Shaping a nanobody against a TIGR03067 domain protein

The surface this nanobody covers is formed by a short helix, several strands and the neighbouring loops of a TIGR03067 domain-containing protein from a Bacteroidota bacterium. All structures and effects on binding described here are computed, not measured.

Target sequence: MKLDGSWNAVDAQLGGQHIDEQYISEITLVVQNDNYESIFGGKIDKGTVKYFPYSIPMAVDMAATEGPNSGKIIKAIYKSSGGYLFVCYNITEGDRPKTFVSTPENQFYLVRYKRAQK

Starting nanobody: QVQLQESGGGLVQAGDSLRLSCAASGRTSPFMIMGWFRQAPGKEREFVAASQVNTKYADSVKGRFTISRNNAKNTVYLQMNSLKPEDTAVYYCVAGYYIGAQISDDEDFYDYWGQGTQVTVSS

The two are predicted to dock like this:
Amino acid sequence: MKLDGSWNAVDAQLGGQHIDEQYISEITLVVQNDNYESIFGGKIDKGTVKYFPYSIPMAVDMAATEGPNSGKIIKAIYKSSGGYLFVCYNITEGDRPKTFVSTPENQFYLVRYKRAQK
Amino acid sequence: QVQLQESGGGLVQAGDSLRLSCAASGRTSPFMIMGWFRQAPGKEREFVAASQVNTKYADSVKGRFTISRNNAKNTVYLQMNSLKPEDTAVYYCVAGYYIGAQISDDEDFYDYWGQGTQVTVSS
Repeated sequence: MKLDGSWNAVDAQLGGQHIDEQYISEITLVVQNDNYESIFGGKIDKGTVKYFPYSIPMAVDMAATEGPNSGKIIKAIYKSSGGYLFVCYNITEGDRPKTFVSTPENQFYLVRYKRAQK
Repeated sequence: QVQLQESGGGLVQAGDSLRLSCAASGRTSPFMIMGWFRQAPGKEREFVAASQVNTKYADSVKGRFTISRNNAKNTVYLQMNSLKPEDTAVYYCVAGYYIGAQISDDEDFYDYWGQGTQVTVSS
């Protein structure tokens, strides 16, 4: 399963705290041909994706080449469930998440996306 | 919009400590990156420290300054220990939005700026 498409956040957590609804509309992810653009608060990260489709959970690395995270690799896991895409990112450049749980202790960024309609 | 109000500046002697506060109001979020820049007379603005899920410090203040937050009050603090005359500057509270692996020290990544508070360290 690849992440290709345009995705709008419907919910997100950072460090176990939900991101306020007024900011959710500013969170998007676009993936095309192993390239991504991620937007939060009007800031754009761009880079490449590398898939680990046989990992359990399925995993992806997002290597930023432009934007605030340029030169960094963000390790994540993902799944499709209930018509949504879930992505759990470790934005601290630490170890890949093993579960789709955001807590104050792990500081994971967990996003629930829906596919953007044309 | 977000408004930032600094407080806690003043005149101290070298070796003293001082704690700056910055309260955010308006369209705030506990997930904003909040931090501090400073500008000494005749110099360019420079990054001091910022905080979100992690923290970043300028090399010149590492080990002496500590940034902390109270998310319930939308307030960021800068504890400044072992102050030196070269720390004399106007200190600006800053805030911005992005989610990333590392906090940026580029002023262009911070959308909101306070009016500044003067810190003067006498020898």

Numbering runs sequentially along each chain, with no antibody scheme. Edited residues are the binder's, and those they touch are the target's.

The starting design has no reliable pose, so its CDR3 residue Tyr97 has no known partners. Would Y97W change predicted binding? Yes, it strengthens it, and this design becomes the current lead. Trp97 rests on the target's Tyr23, Phe40 and Gly41, where its broad ring probably anchors the loop.

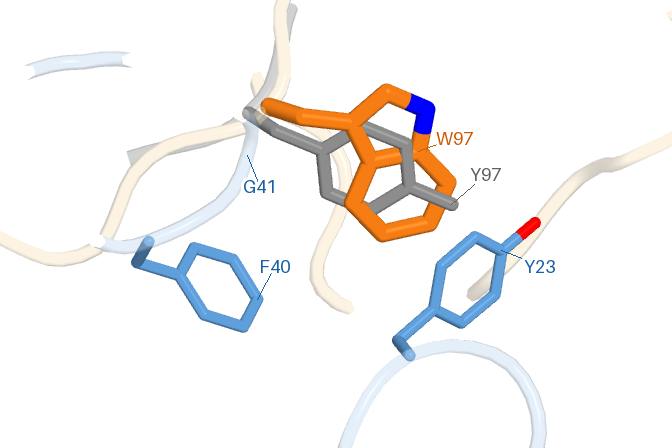
Y97W beside target Tyr23, Phe40 and Gly41, with the old side chain gray, the new one orange and target residues blue. Throughout, dashed lines are the polar contacts of just the one model drawn; the text counts only contacts that most of the models share.

What is the net predicted effect of R27W/T28L/I99F/Q102E? In CDR1, Arg27 pairs with target Glu26 and Thr28 grazes Tyr23; in CDR3, Ile99 contacts Phe40 and Tyr109, and Gln102 hydrogen-bonds to Pro68's backbone. The result is a large loss, with no dependable pose. Removing a salt bridge and enlarging a packed side chain could both contribute.

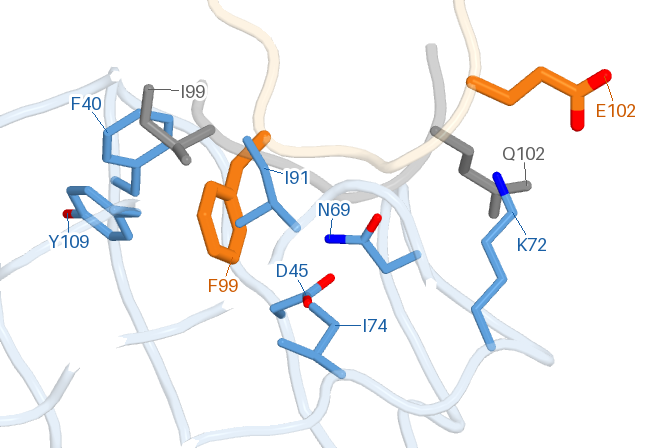
I99F and Q102E near target Phe40, Asn69, Lys72 and Tyr109.

In CDR3, Gly100 brushes target Asn69 and Ile91, Phe109 lies against Lys43, Gly67 and Pro68, and Asp111 pairs with Lys43. Is modelled binding up, down or flat after G100M/F109K/D111W? Far down, and the pose becomes uncertain. Lys43 would lose its acidic partner and face another lysine, a plausible cause.

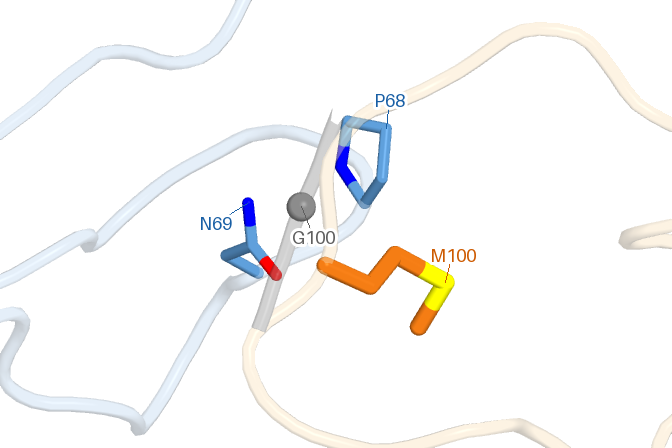
G100M beside target Pro68 and Asn69.

Does S29G/P30G/F31V/W97F help or harm predicted binding? Ser29 contacts target Tyr23, Pro30 grazes Gln17, Phe31 covers Leu14 and Gln17 through Ile19, and Trp97 sits on Tyr23, Phe40 and Gly41. It helps, and all four edits are kept. The glycines touch lightly, Val31 meets Ile19 and Tyr23, and Phe97 retains Tyr23 and Phe40 while bonding to Lys43 through its backbone. Smaller residues may let the loops settle, although Arg27 loses its salt bridge.

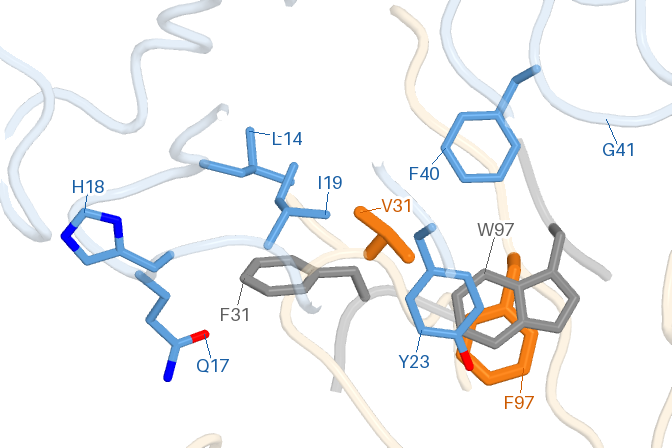
W97F and F31V among target Leu14, Ile19, Tyr23 and Phe40.

Gly29 skims target Tyr23, while Ala101 contacts Lys72 and bonds to Asn69 through its backbone. Is G29S/A101V a predicted upgrade? Yes, and it becomes the current lead. The restored Ser29 makes only glancing contacts, whereas Val101 adds Ile74, Ile91 and Glu93. Its branched side chain probably fills nonpolar space that alanine leaves empty.

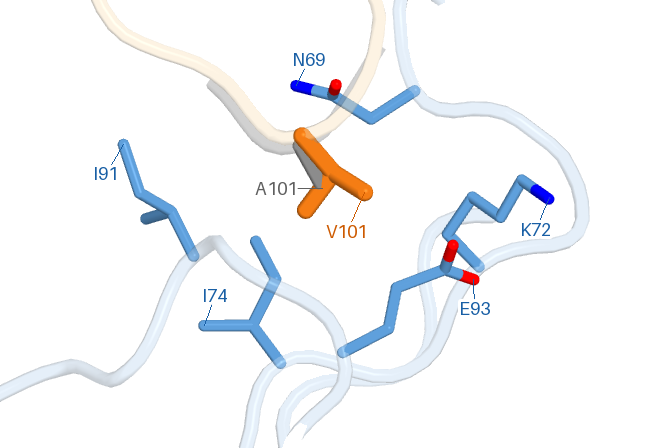
A101V among target Asn69, Lys72, Ile74, Ile91 and Glu93.

Is G30Y/F97R/V101I expected to bind more tightly, more loosely or the same? Gly30 grazes target Gln17, Phe97 contacts Ile19 and Tyr23, and Val101 sits by Ile74 and Ile91. Much more loosely. Tyr30 hydrogen-bonds to Gln22 and Arg97 pairs with Glu26, but Arg97 loses Ile19 and Ile101 loses Ile74. The new polar contacts apparently cannot repay the lost nonpolar packing.

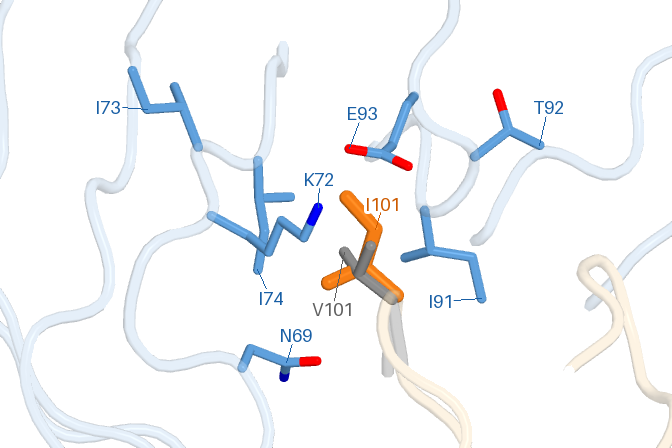
V101I near target Lys72, Ile74, Ile91 and Thr92.

Asn54 in CDR2 hydrogen-bonds to target Ile91's backbone, Gly96 has no steady partner, and Gln102 bonds to Pro68 and Asn69. Would N54R/G96A/Q102N alter predicted binding? Yes, it strengthens it, and these edits carry forward. Arg54 forms a salt bridge with Glu93, Ala96 grazes Lys43, and Asn102 adds a bond to Ser70's backbone. Charge pairing and a better-fitting amide may share the credit.

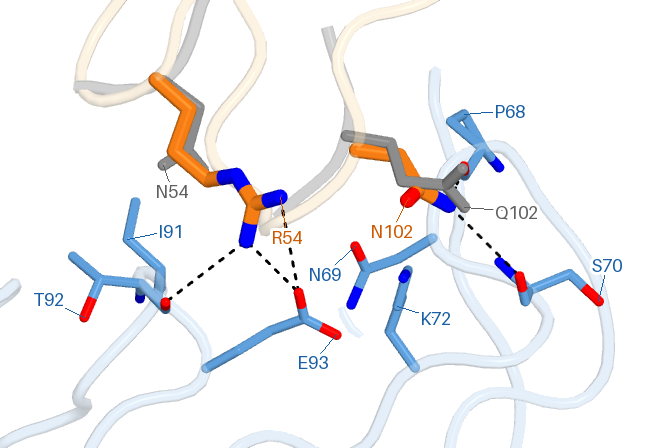
Q102N and N54R near target Pro68, Asn69, Ser70 and Glu93.

What net effect is computed for V53H/R54Y/F97M/Y98F? Val53 contacts target Leu14, Ile91 and Gln107, Arg54 pairs with Glu93, Phe97 now spans Ile19, Tyr23, Ile27 and Phe40, and Tyr98 hydrogen-bonds to Asp45 and Asn69. A large loss. His53 bonds to Ile91 but leaves Leu14, Tyr54 finds no steady partner, Met97 loses both isoleucines, and Phe98, lacking a hydroxyl, loses both bonds. Any of these could matter.

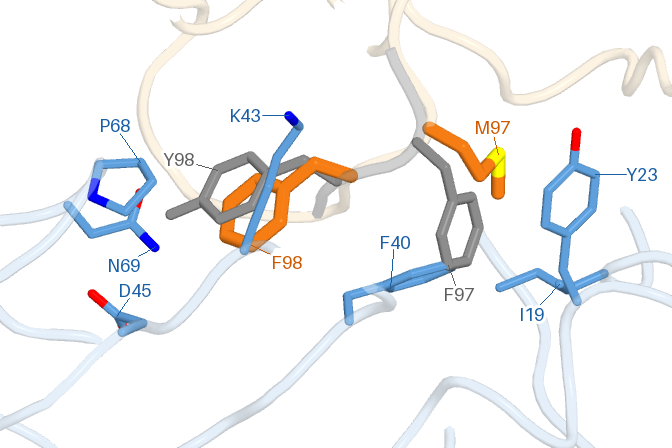
Y98F and F97M near target Ile19, Tyr23, Phe40, Asp45 and Asn69.

Does modelled binding rise, fall or hold after F97W/V101I/N102D? Phe97 occupies the target's Tyr23 and Phe40 patch, Val101 lies by Ile74 and Ile91, and Asn102 bonds to the Pro68 and Ser70 backbones. It falls steeply. Trp97 and Ile101 keep most contacts, while Asp102 trades those two bonds for a salt bridge with Lys72. Aspartate cannot donate hydrogen bonds to backbone carbonyls, which may explain the drop.

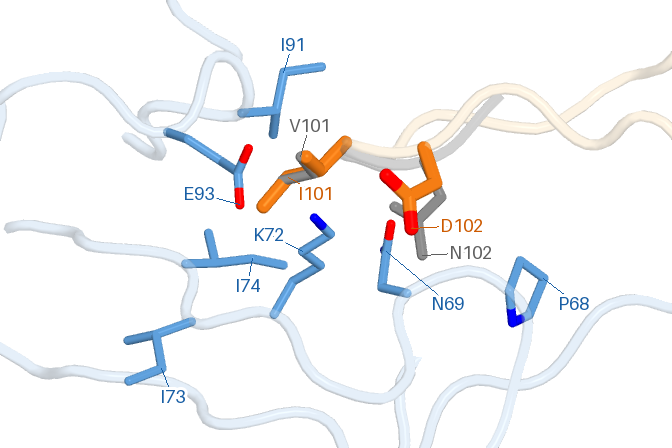
V101I and N102D near target Pro68, Asn69, Lys72 and Ile74.

Arg27 engages target Gln22, Tyr23 and Glu26, while Tyr98 lies among Phe40, Lys43, Asp45 and Pro68. Is R27K/Y98R predicted to help or harm? It harms greatly, leaving no trustworthy pose. Lysine keeps the charge at 27, so the likelier cause is replacing a well-seated ring with a positive charge beside Lys43.

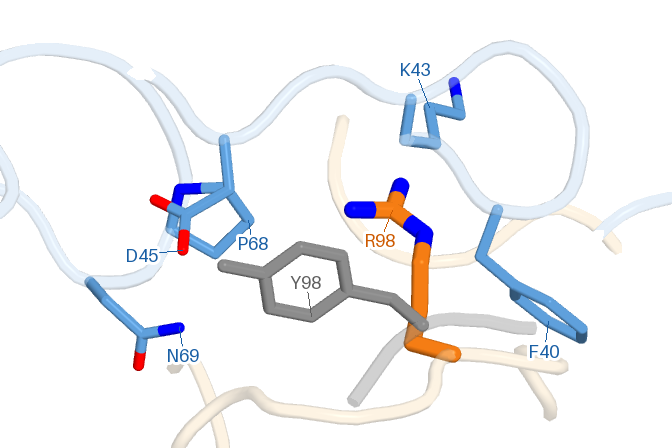
Y98R among target Phe40, Lys43, Asp45, Pro68 and Asn69.

Phe97 touches target Ile19, Tyr23, Ile27 and Phe40. Is F97L a predicted upgrade? No, it is a major downgrade. Leu97 reaches only Tyr23 and Phe40, and the neighbouring Tyr98 loses packing too. This lone edit suggests that the patch needs a ring's breadth as well as nonpolar character.

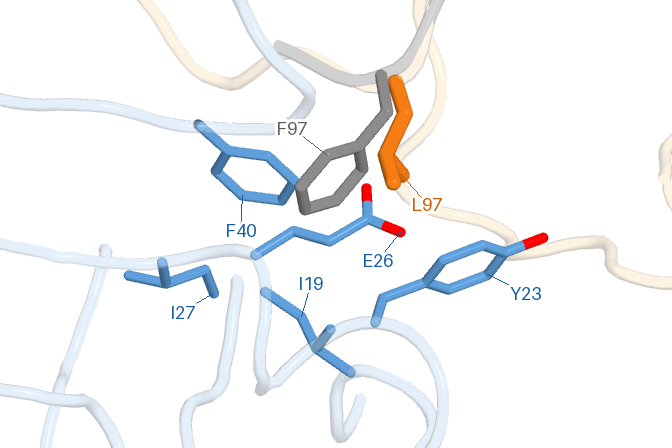
F97L among target Ile19, Tyr23, Ile27 and Phe40.

Val53 nestles against target Leu14, Ile91 and Gln107. Is the computed verdict on V53W tighter, looser or the same? Looser. Trp53 gains Thr92 but loses Leu14, and the binder's Asn102 loses its bond to Ser70. The bulky ring probably shifts the fit.

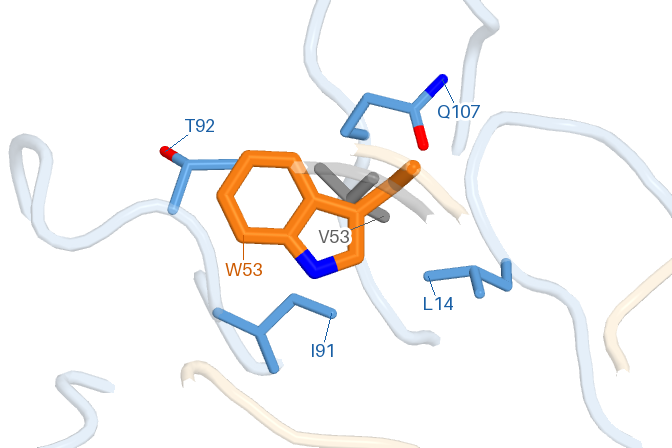
V53W near target Leu14, Ile91, Thr92 and Gln107.

Would V31I/D105P change predicted binding, given that Val31 contacts target Leu14, Gln17 and Ile19 and Asp105 has no steady partner? Yes, it weakens it. Ile31 loses Gln17, and the binder's Arg27 and Thr28 lose their bonds to Gln22. The extra carbon may displace CDR1, though Pro105, still without a partner, could also reshape CDR3.

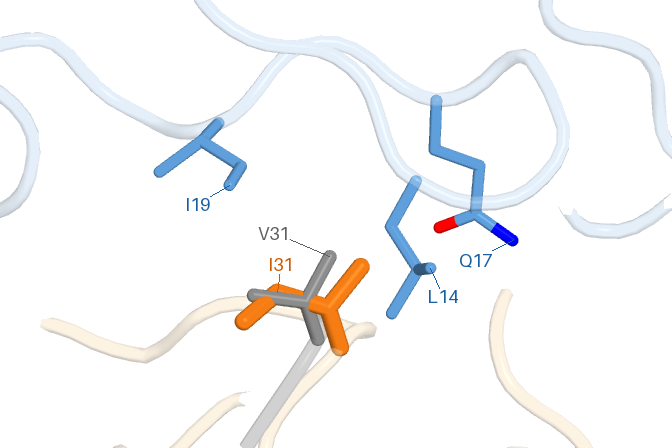
V31I beside target Leu14, Gln17 and Ile19.

What is the expected net effect of V31Y/I99F/N102L/D111Y? Val31 sits by target Leu14 and Ile19, Ile99 meets Phe40 and Tyr109, Asn102 bonds to Pro68 and Ser70, and Asp111 pairs with Lys43. A heavy loss, without a credible pose. Crowding at two nonpolar sites and the removal of two polar anchors are all possible causes.

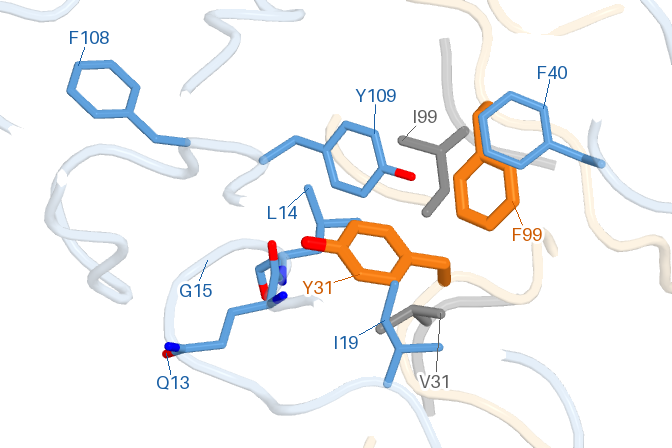
I99F and V31Y laid onto the current lead's pose, near target Leu14, Ile19, Phe40 and Tyr109.

Thr28 bonds to target Gln22 through its backbone, and Gly100 skims Asn69 and Ile91. Is predicted binding up, down or flat after T28V/G100E? Sharply down. Both new residues only graze the target, the Gln22 bond goes, and the binder's Phe97 and Tyr98 lose some packing. Glutamate may distort CDR3 where glycine fits, but the contacts do not settle this.

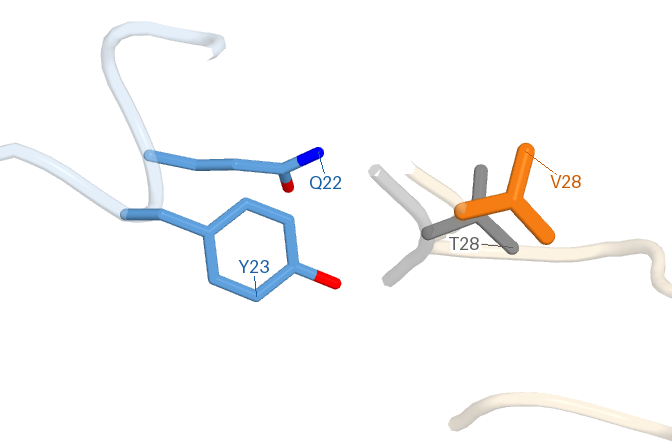
T28V beside target Gln22 and Tyr23.

Does V31A/F97V/I99R/G100M help or harm modelled binding? Val31, Phe97 and Ile99 together cover target Leu14, Ile19, Tyr23, Phe40 and Tyr109, while Gly100 brushes Asn69 and Ile91. It harms severely, and no convincing pose emerges. Shrinking two nonpolar residues and charging a third probably dismantles the core of the interface.

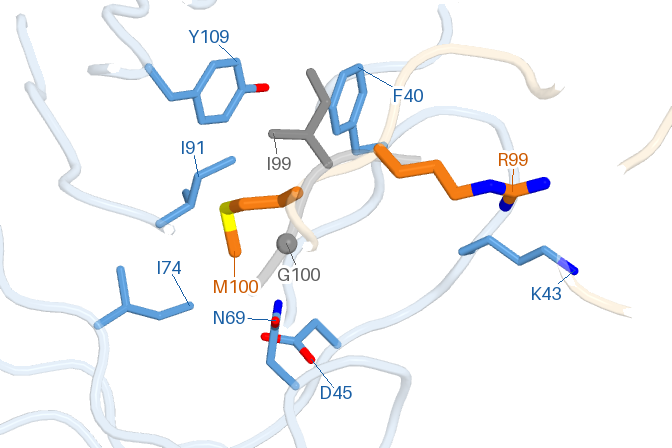
G100M and I99R near target Phe40, Asn69, Ile91 and Tyr109.

Arg27 and Arg54 pair with target Glu26 and Glu93, Gly30 grazes Gln17 and Asp20, and Ile99 contacts Phe40 and Tyr109. Is R27D/G30N/R54W/I99M a predicted upgrade? No, it is a steep downgrade with no reliable pose. Both salt bridges become impossible and Asp27 would face an acid, which likely contributes.

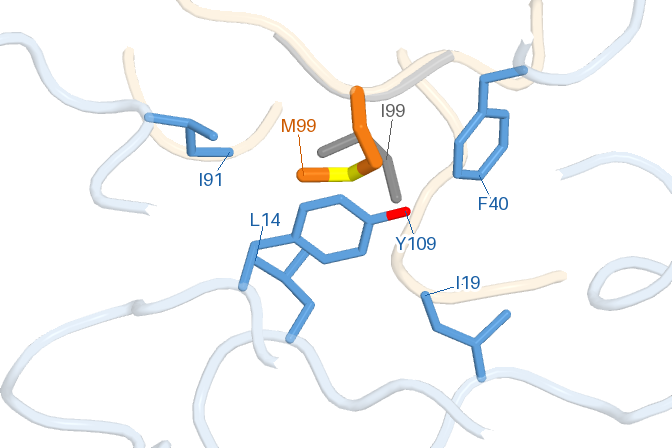
I99M among target Leu14, Ile19, Phe40, Ile91 and Tyr109.

The best design overall is the one reached with N54R/G96A/Q102N. It differs from the start by P30G/F31V/N54R/G96A/Y97F/A101V/Q102N, has a confidently modelled interface and is predicted to bind far better.

Its sequence: QVQLQESGGGLVQAGDSLRLSCAASGRTSGVMIMGWFRQAPGKEREFVAASQVRTKYADSVKGRFTISRNNAKNTVYLQMNSLKPEDTAVYYCVAAFYIGVNISDDEDFYDYWGQGTQVTVSS

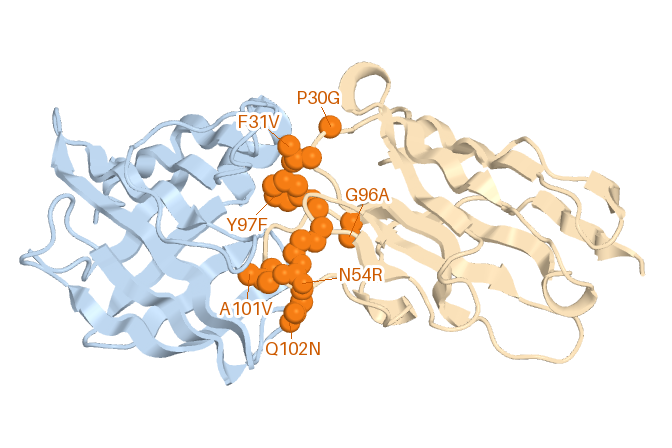
The final complex, with the target pale blue, the binder pale orange and side chains that differ from the start as orange spheres.

The predictions favor a nonpolar core built around CDR3. Phenylalanine at binder position 97 covers target Ile19, Tyr23, Ile27 and Phe40, while Ile99 meets Phe40 and Tyr109. Compact valines suit binder positions 31 and 53, around target Leu14, and 101, beside Ile74 and Ile91.

Around that core, they favor matched polar partners: binder Tyr98 for target Asp45 and Asn69, Asn102 for the Pro68 to Ser70 backbone, Arg27 for Glu26, Arg54 for Glu93, and Asp111, supported by Phe109, for Lys43.

The clearest things to avoid are leucine at 97 and tryptophan at 53, each tested alone. Combined edits also argue, less directly, against enlarging the valines, replacing Ile99 or Gly100, and trading established packing or hydrogen bonds for a new salt bridge.